The target is the copper-exporting ATPase from Archaea, in a sequence that may be only one of its domains: MAKTVLKIEGMSCGMCSNKVDQFLKKVNKVTAVTVDLKKGTAEVIHDGAKDEDLIRAVVDAGYKAKVKKGLF
The starting design is an antibody Fv, VH followed by VL, with residues numbered sequentially along each chain and prefixed H: or L: (target residues carry no prefix): VH: QVHLVQSGAEVKKPGASVKVSCKASGYTFTNYNVHWVRQAPGQRLEWMGWITHYYGTARYSQKFQDRVTITRDTSASTAYMELSSLRSEDTAVYYCALTDVLSESWALDIWGQGTMVTVSS VL: DIVMTQSPDSLAVSLGERATINCKSSQNLSDSDFGPHYFAWYQQKPGQPPKLLFYWASTRASGVPDRFSGSGSGTDFTLTISSLQAEDVAVYYCHQSDGLVYTFGGGTKVEIK

Folding the sequences together gives this model.
């Protein structure tokens, strides 16, 4: 299992984080998602999901996203 | 290379609706979000909204949100913008434009040729 | 919405001279975790769609001549044409994509004096 952390802009409320969570969980090979509203991040546990598909899911939820380089 | 071709010019009466199409040819339509931007004669560019590629999530500027609907047909590589309750001030050129979902630029780097919509009584 | 204010509205410059266009945003544009500013310049010639010149305020788009330069940060941005050519007659627009709603400046028309 791999972990990918996404940085997400514009996610400011609980409904926003639920939408991001739901859209990321639809991505093939994703097994778990943890969204952190305060940090503006999503931690994605997966079995080989492509970064592009994870980014597309968050963008489809209505937010900008990129893979976070380095954990801090 | 991605190319955008828009539907032809339209003449409409006040109160009608118009639906403009934007067809992408070339690679990987799924990599792009489609934006709609209009420009009245001699006026500034005005962003109307966008639609995302795979799930079709649309977002609109507040000015247009009550009258505009942005949709897409992924099997046809085509996005649509429909503007209802047309007024004479809606006379403009309507552009589609793309942002690359994977680009961190978030700039509109590919534009359609524009579609003139004329609203006259 | 973020308001983008361009100055001047129009500019007449002799061939070979410098043209300077300014744009001010109503909010500080983001440049933290998502990299540089989400700010762009576009060129539009009559009867044509806009063409991207710069993104991230100062990064040149492909095919844009060296005489164009973009600079600025925060709320203040500048497009400079170091030596105006005849083909540079156009309207120039600044644009922000930092918020969820994208906005353009009012445009600056560049003409030959």
């Amino acid at each position: 299992m791999a972990k990918t952390v996404l940085k997400i802009e514009g996610m400011s409320c609980g409904m926003c984080s639920n939408k991001v969570d739901q859209f990321l969980k639809k991505v093939n090979k994703v097994t778990a998602v943890t969204v952190d509203l305060k940090k503006g991040t999503a931690e994605v546990i997966h079995d080989g999901a492509k970064d592009e598909d994870l980014i597309r899911a968050v963008v489809d939820a209505g937010y900008k996203a990129k893979v976070k380089k380095g954990l801090f | 290379q991605v190319h955008l071709v828009q539907s032809g010019a339209e003449v409409k009466k006040p109160g009608a609706s118009v639906k403009v199409s934007c067809k992408a040819s070339g690679y990987t339509f799924t990599n792009y979000n489609v934006h709609w931007v209009r420009q009245a004669p001699g006026q500034r560019l005005e962003w109307m909204g966008w639609i995302t590629h795979y799930y079709g999530t649309a977002r609109y500027s507040q000015k247009f949100q009550d009258r505009v609907t942005i949709t897409r047909d992924t099997s046809a590589s085509t996005a649509y913008m429909e503007l209802s309750s047309l007024r004479s001030e809606d006379t403009a050129v309507y552009y589609c434009a793309l942002t690359d979902v994977l680009s961190e630029s978030w700039a509109l780097d590919i534009w359609g040729q524009g579609t003139m919509v004329t609203v006259s009584s | 919405d973020i308001v983008m204010t361009q100055s001047p509205d129009s500019l007449a410059v002799s061939l070979g001279e410098r043209a300077t266009i300014n744009c001010k945003s109503s909010q500080n544009l983001s440049d933290s975790d998502f990299g540089p500013h989400y700010f762009a310049w576009y060129q539009q010639k009559p009867g044509q769609p806009p063409k991207l010149l710069f993104y991230w305020a100062s990064t040149r788009a492909s095919g844009v001549p060296d005489r164009f330069s973009g600079s600025g940060s925060g709320t203040d941005f500048t497009l400079t044409i170091s030596s105006l050519q005849a083909e540079d007659v156009a309207v120039y627009y600044c644009h922000q994509s930092d918020g969820l709603v994208y906005t353009f400046g009012g445009g600056t028309k560049v003409e030959i004096k």
Every structure and every gain or loss described here was computed by a structure prediction model, whose interface score ranked the variants; nothing was measured in a lab.

The first variant carried one change in CDR-L1, L:Y38F. By the score it was level with the starting design, which remained the working design. L:Tyr38 had made only slight contact with Glu9 on the target; L:Phe38 packed against Lys64 instead. Elsewhere, the side chain of H:Tyr55 gained a hydrogen bond to the backbone of Phe23, while H:Thr57 lost its packing on Asp60. The swap probably cost little because it removed a hydroxyl but kept the aromatic ring.

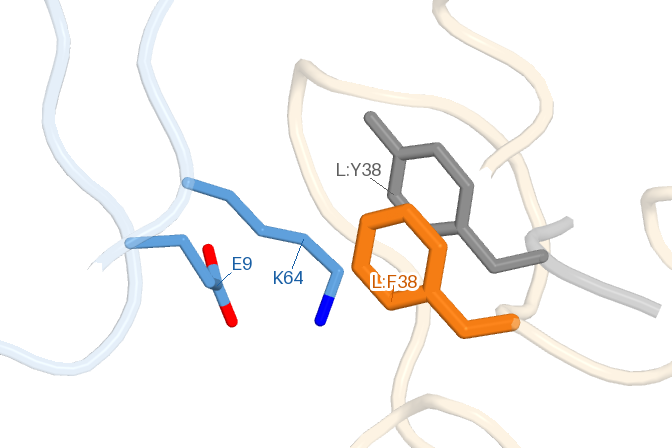
Close-up of L:Y38F, with the old side chain in gray, the new one in orange, and target residues Glu9 and Lys64 in blue. Dashes in these pictures mark polar contacts in a single prediction; only those that persist from model to model count as bonds in the text.

The next variant, H:W106Y, changed a residue in CDR-H3. It was neither superior nor inferior by the score, so the working design kept its Trp. H:Trp106 had packed on Val59 and Lys64. H:Tyr106 gave up Val59 but held Lys64 and added a side-chain hydrogen bond to the backbone of Ala65. A likely reading is that the polar hydroxyl made up for the smaller aromatic surface.

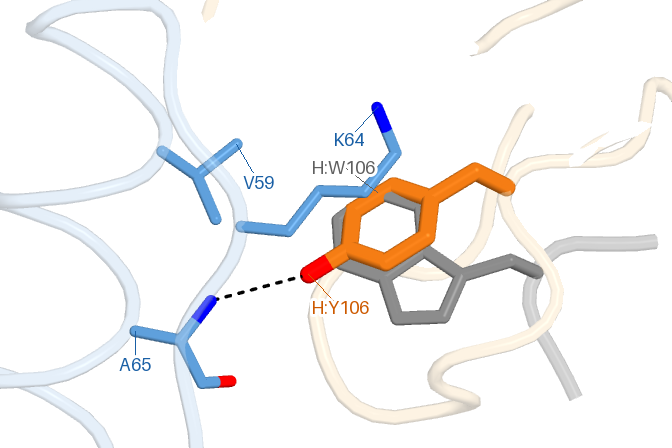
Close-up of H:W106Y beside target residues Val59, Lys64 and Ala65.

Three light-chain changes came together in L:D33E + L:F34I + L:D98N, the first two in CDR-L1 and the last in CDR-L3. The variant scored about the same as the working design, and none of the three was carried forward. L:Glu33 still packed on Lys7 but lost the backbone hydrogen bond to Lys66 that L:Asp33 had made. L:Ile34 kept most of the packing of L:Phe34, lost Ala65, and made a backbone bond to Lys66 itself. L:Asn98 replaced an acid that had sat close to Glu9, a pairing of like charges, but it only grazed Lys64. The small gains and losses may have cancelled out, though the changes were not separated.

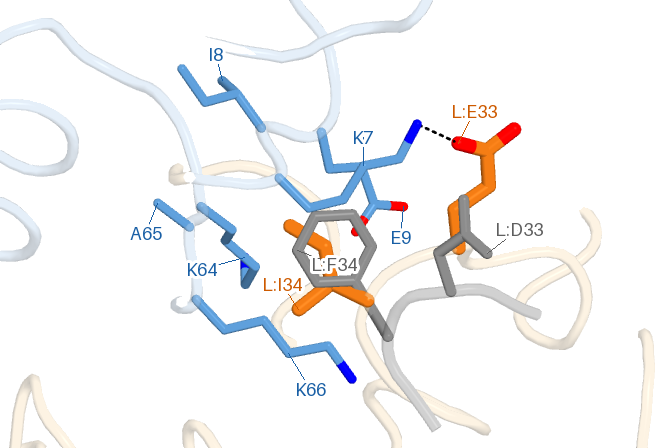
Close-up of L:F34I and L:D33E with target residues Lys7, Ile8, Glu9, Lys64, Ala65 and Lys66.

H:Y54L + H:W106Y paired a CDR-H2 change with the CDR-H3 change already seen. This variant was inferior by the score and was set aside. In the working design H:Tyr54 only brushed Asp60, and H:Trp106 packed on Val59 and Lys64. The model did not place either new side chain reliably, so there are no new contacts to compare. H:W106Y alone had been neutral, which points to H:Y54L or to the combination, and the contacts do not say which.

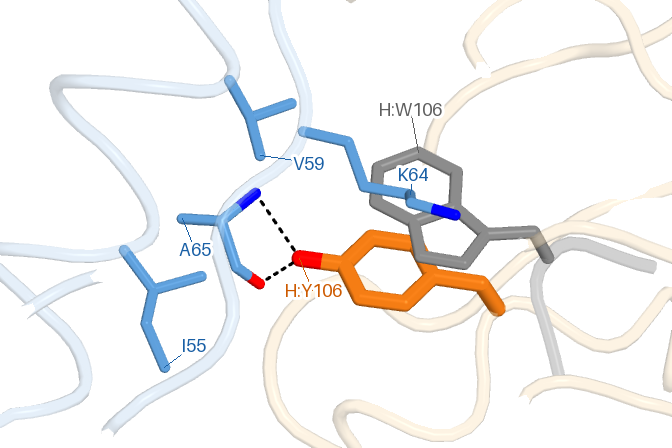
Close-up of H:W106Y, from the variant that also carried H:Y54L, with target residues Ile55, Val59, Lys64 and Ala65.

In CDR-H1, H:N33Y put a large aromatic residue where a modest polar one had been. The variant was inferior by the score, and H:Asn33 stayed. That Asn had made only light contact with Val59, and the pose predicted for the Tyr was too uncertain to interpret. Size is the plausible problem: Tyr is much bulkier than Asn, and this position lies close to the target.

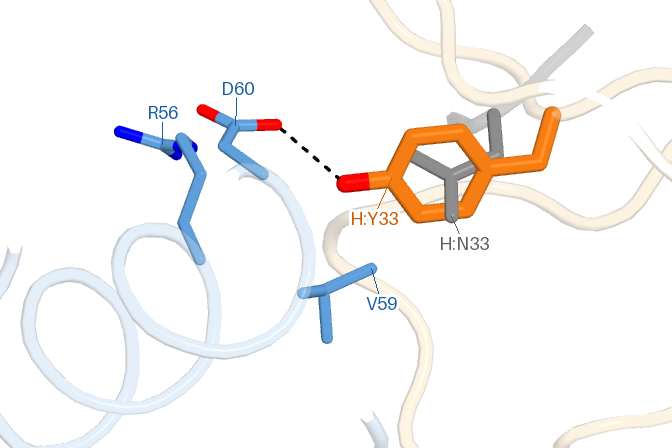
Close-up of H:N33Y with target residues Arg56, Val59 and Asp60.

H:Y54L was then modelled alone. It came out even with the working design, which was left unchanged. H:Leu54 packed on Asp60, where H:Tyr54 had barely reached, and L:Phe34 gained a backbone hydrogen bond to Lys66. With so little contact from the Tyr at this stage, there was probably little for the Leu to lose. Since H:Y54L and H:W106Y were each neutral alone, the poor showing of the pair belonged to their combination, for reasons the contacts leave open.

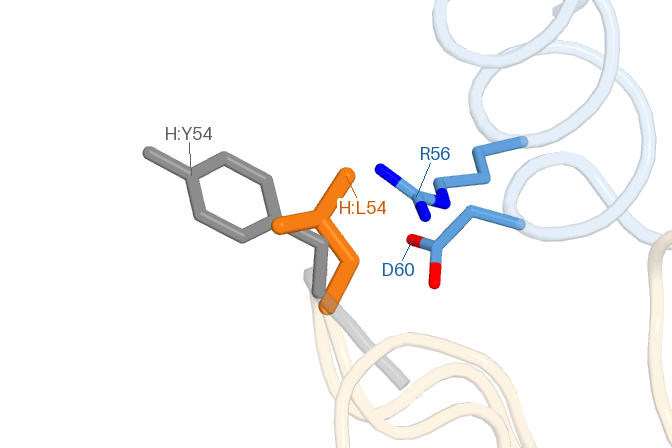
Close-up of H:Y54L with target residues Arg56 and Asp60.

H:T52G + H:W106Y joined a CDR-H2 change to the familiar Tyr in CDR-H3. This variant was superior by the score, and both changes were carried forward into a new working design. H:Thr52 had packed on Val59 and Asp60 and hydrogen-bonded to Asp60; H:Gly52 kept only a faint contact with Asp60. H:Tyr106 again packed on Lys64 and bonded to the backbone of Ala65. Around them, H:Trp50 gained packing on Asp60 and Gly62, and H:Tyr54 gained packing on Val27. H:W106Y had been neutral by itself, so the gain seems to need H:T52G, alone or in partnership. Perhaps removing the Thr side chain gave its larger aromatic neighbors room to settle.

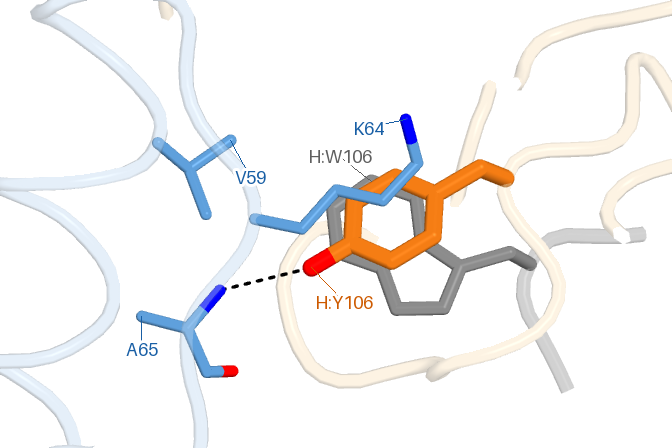
Close-up of H:W106Y, from the variant that also carried H:T52G, with target residues Val59, Lys64 and Ala65.

H:V101W enlarged a side chain in CDR-H3. The variant was inferior by the score and was not kept. H:Val101 had touched Arg56 and Val59 lightly, whereas H:Trp101 packed on Glu52, Ile55, Arg56 and Val59. Its local contact therefore grew, but H:Tyr54 lost its packing on Val27, Asp53 and Ala57. The large ring may have bought its own contacts at the expense of the Tyr.

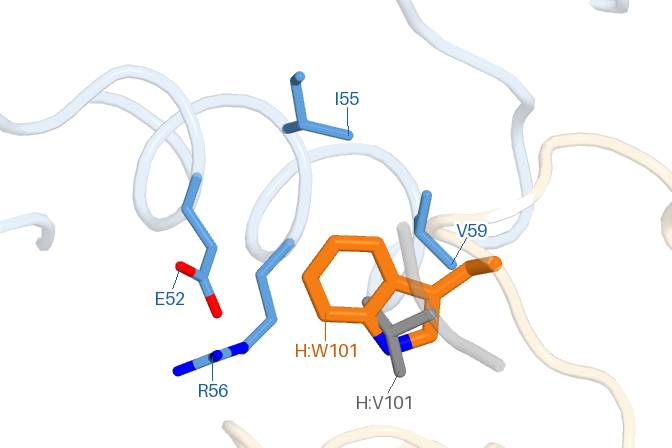
Close-up of H:V101W with target residues Glu52, Ile55, Arg56 and Val59.

The following variant was H:H53F + H:L102P + L:G99S, with changes in CDR-H2, CDR-H3 and CDR-L3. It was inferior by the score, and the working design stood. H:His53 had made a backbone hydrogen bond to Asp60, which H:Phe53 reduced to slight contact. H:Leu102 had packed on Glu52 and Ile55, and H:Pro102 held nothing steadily. L:Gly99 had only skimmed Lys64, and L:Ser99 lost even that. H:Tyr54 also dropped Val27 and Ala57. The lost nonpolar packing of the Leu is one likely cost, but no single change can be blamed.

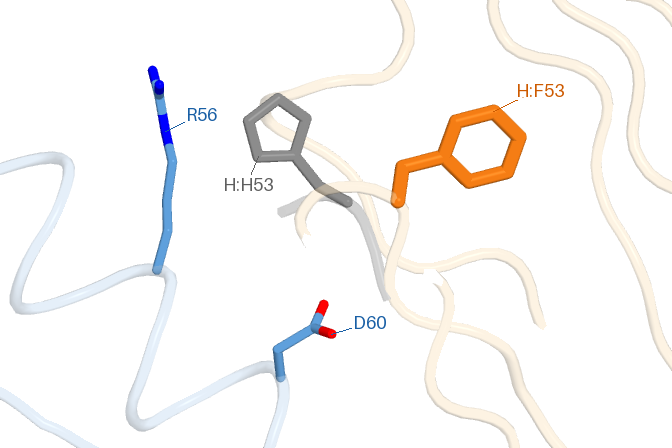
Close-up of H:H53F with target residues Arg56 and Asp60.

H:A58T sat near the end of CDR-H2. By the score there was nothing to choose between it and the working design, which kept its Ala. Neither H:Ala58 nor H:Thr58 had a steady contact with the target. Other residues shifted: H:Thr30 gained a backbone hydrogen bond to Arg56, while H:Tyr54 lost Val27, H:Tyr55 lost its side-chain bond to the backbone of Val27, and L:Phe34 lost Ile8. A small change away from the contact surface would be expected to matter little.

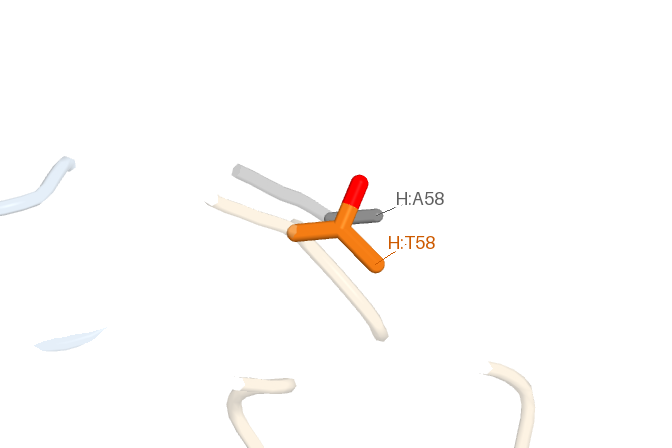
Close-up of H:A58T, where no target residue is close enough to be drawn.

H:V34I + H:Y54L + L:S97N combined changes in CDR-H1, CDR-H2 and CDR-L3. The variant was inferior by the score, and none of them was adopted. Position H:34 had no steady target contact with either residue. H:Tyr54 had by now packed on Val27, Asp53, Arg56 and Ala57; H:Leu54 covered Arg56, Ala57 and Asp60, and kept the backbone hydrogen bond to Asp60. L:Asn97 preserved the backbone bond of L:Ser97 to Lys64. Bonds from H:Tyr55 to Val27 and from H:Gly56 to Asp60 disappeared. The smaller, non-aromatic Leu may have cost some packing, but its share is unresolved.

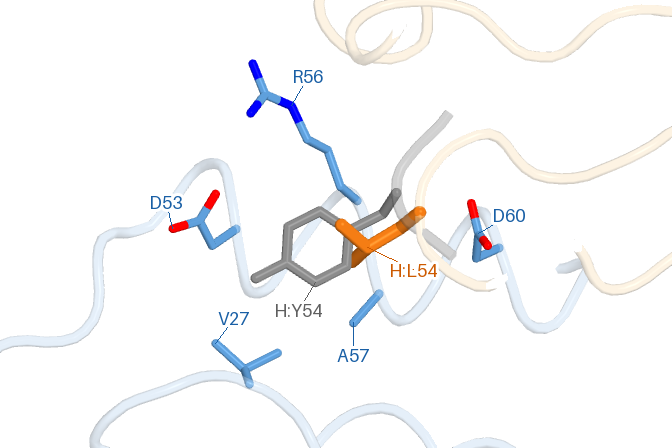
Close-up of H:Y54L, from the variant that also carried H:V34I and L:S97N, with target residues Val27, Asp53, Arg56, Ala57 and Asp60.

H:G52H + H:Y106D changed one residue in CDR-H2 and one in CDR-H3. This variant was far inferior by the score, and the working design kept H:Gly52 and H:Tyr106. The Gly had made faint contact with Asp60, while the Tyr had packed on Lys64 and bonded to the backbone of Ala65. Neither replacement was positioned with any confidence. Asp has a charge opposite to that of Lys64 but lacks the aromatic surface of Tyr, which may be part of the loss; the effect of the His cannot be separated from it.

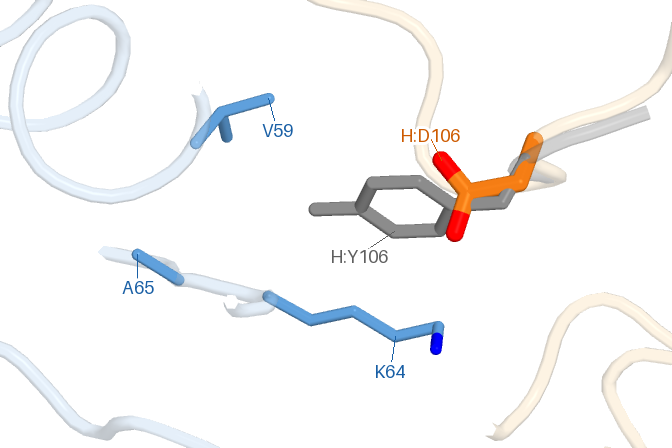
Close-up of H:Y106D, with the variant laid onto the earlier design's pose, beside target residues Val59, Lys64 and Ala65.

H:H53A trimmed a side chain in CDR-H2. The variant was superior by the score and became the working design. H:Ala53 made the same backbone hydrogen bond to Asp60 as H:His53. New bonds ran from the backbone of H:Thr30 to Arg56 and from the side chain of H:Arg59 to the backbone of Asp60, and L:Leu100 packed on Gly62. H:Trp50 lost Gly62 and L:Phe34 lost Ile8. Because the recorded bond came from the backbone, the bulk of the His was probably dispensable.

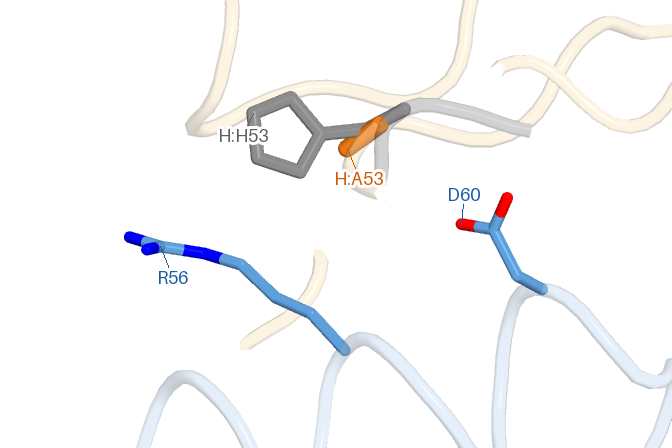
Close-up of H:H53A with target residues Arg56 and Asp60.

L:S97N was now modelled alone, in CDR-L3. It was inferior by the score, so L:Ser97 remained. The backbone hydrogen bond to Lys64 survived the change, but H:Thr30 lost its backbone bond to Arg56 and H:Tyr54 lost its packing on Val27. Those losses lie on the other chain, and the contacts do not show how the Asn would have caused them.

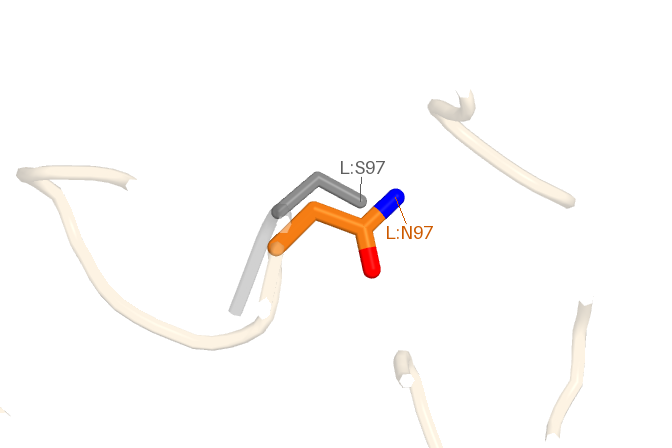
Close-up of L:S97N, where no target residue is close enough to be drawn.

H:Y55W + H:Y106D + L:F34V altered CDR-H2, CDR-H3 and CDR-L1 together. The variant was far inferior by the score and was dropped. H:Tyr55 had packed on Phe23, Lys26, Ala57 and Asp60, with side-chain hydrogen bonds to the backbones of Phe23 and Val27 and a backbone bond to Asp60. H:Tyr106 had held Lys64 and Ala65, and L:Phe34 had packed across Lys7, Glu9, Lys64, Ala65 and Lys66. None of the replacements was placed dependably. All three took away an aromatic ring or a hydroxyl that had been in use, a reasonable explanation that does not divide the blame.

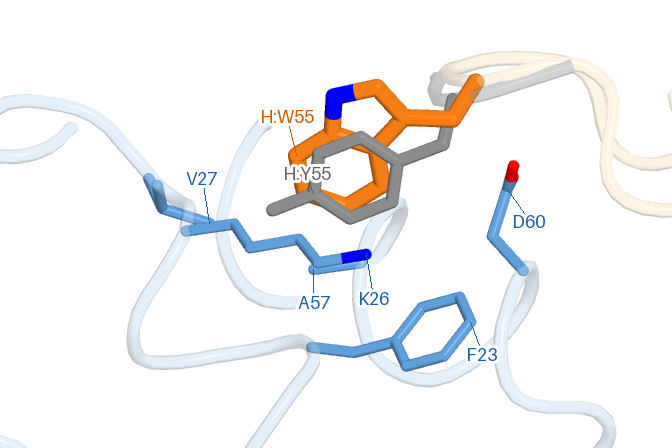
Close-up of H:Y55W with target residues Phe23, Lys26, Val27, Ala57 and Asp60.

H:N33T + L:D31S + L:D98L brought together changes in CDR-H1, CDR-L1 and CDR-L3. This variant was superior by the score, and all three changes were carried forward. H:Thr33 touched Val59 as lightly as H:Asn33 had. L:Asp31 had no steady contact, while L:Ser31 hydrogen-bonded to Glu9. L:Leu98 exchanged a backbone hydrogen bond to Lys64 for slight contact. H:Asn31 and H:Ala53 gained packing on Arg56, and H:Trp50 regained Gly62; H:Thr30 and H:Val101 lost contacts with Arg56. Removing two negative charges from the side facing Glu9 may have eased repulsion, although the three effects were not isolated.

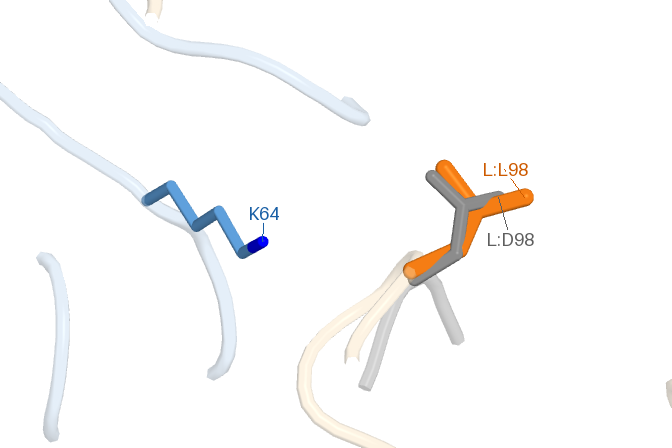
Close-up of L:D98L with target residue Lys64.

That last variant was the best overall, far superior to the starting design by the score. It carries H:N33T, H:T52G, H:H53A, H:W106Y, L:D31S and L:D98L: VH: QVHLVQSGAEVKKPGASVKVSCKASGYTFTNYTVHWVRQAPGQRLEWMGWIGAYYGTARYSQKFQDRVTITRDTSASTAYMELSSLRSEDTAVYYCALTDVLSESYALDIWGQGTMVTVSS VL: DIVMTQSPDSLAVSLGERATINCKSSQNLSSSDFGPHYFAWYQQKPGQPPKLLFYWASTRASGVPDRFSGSGSGTDFTLTISSLQAEDVAVYYCHQSLGLVYTFGGGTKVEIK

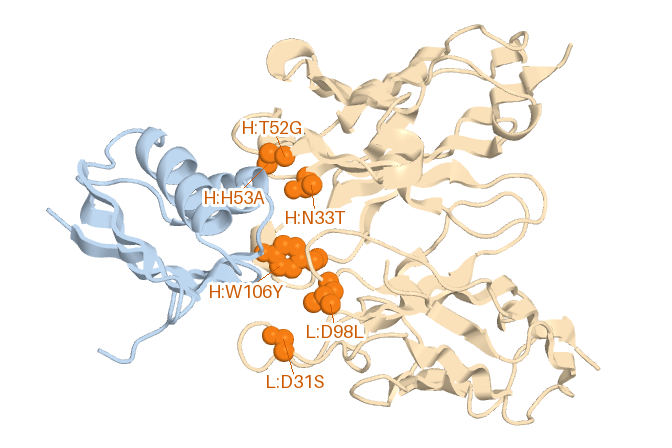
The whole final complex, with the target in pale blue, the binder in pale orange, and the side chains that differ from the start as orange spheres.

The predictions favor a binder that centers CDR-H2 on Asp60 and the neighboring helix surface. Small residues suit H:52 and H:53, where Gly and Ala arrived with gains; larger ones there appeared only in inferior combinations. H:Tyr54 and H:Tyr55 supply aromatic packing around Val27, Arg56, Ala57 and Phe23. Leu at H:54 was tolerated alone early on but not in combinations, and Trp at H:55 was never tested alone. H:33 favors a modest side chain such as Thr over Tyr.

In CDR-H3, Val at H:101 was preferred to Trp, and Leu at H:102 offers nonpolar contact with Ile55. An aromatic residue at H:106 suits Lys64, with Tyr and Trp nearly equal at the start; Asp appeared there only in the two far inferior variants, each with other changes.

On the light chain, an acid at L:33 suits Lys7, and the final model shows a salt bridge there. L:Phe34 covers the strand from Lys7 to Glu9 and the one from Lys64 to Lys66, while L:38 accepts Tyr or Phe. Ser at L:97 is favored over Asn. Near Glu9, polar or neutral residues look safer than acids, though that advice rests on grouped changes. Above all, the predictions caution against adding bulk where the fit is close: more contact at one residue can cost more at its neighbors.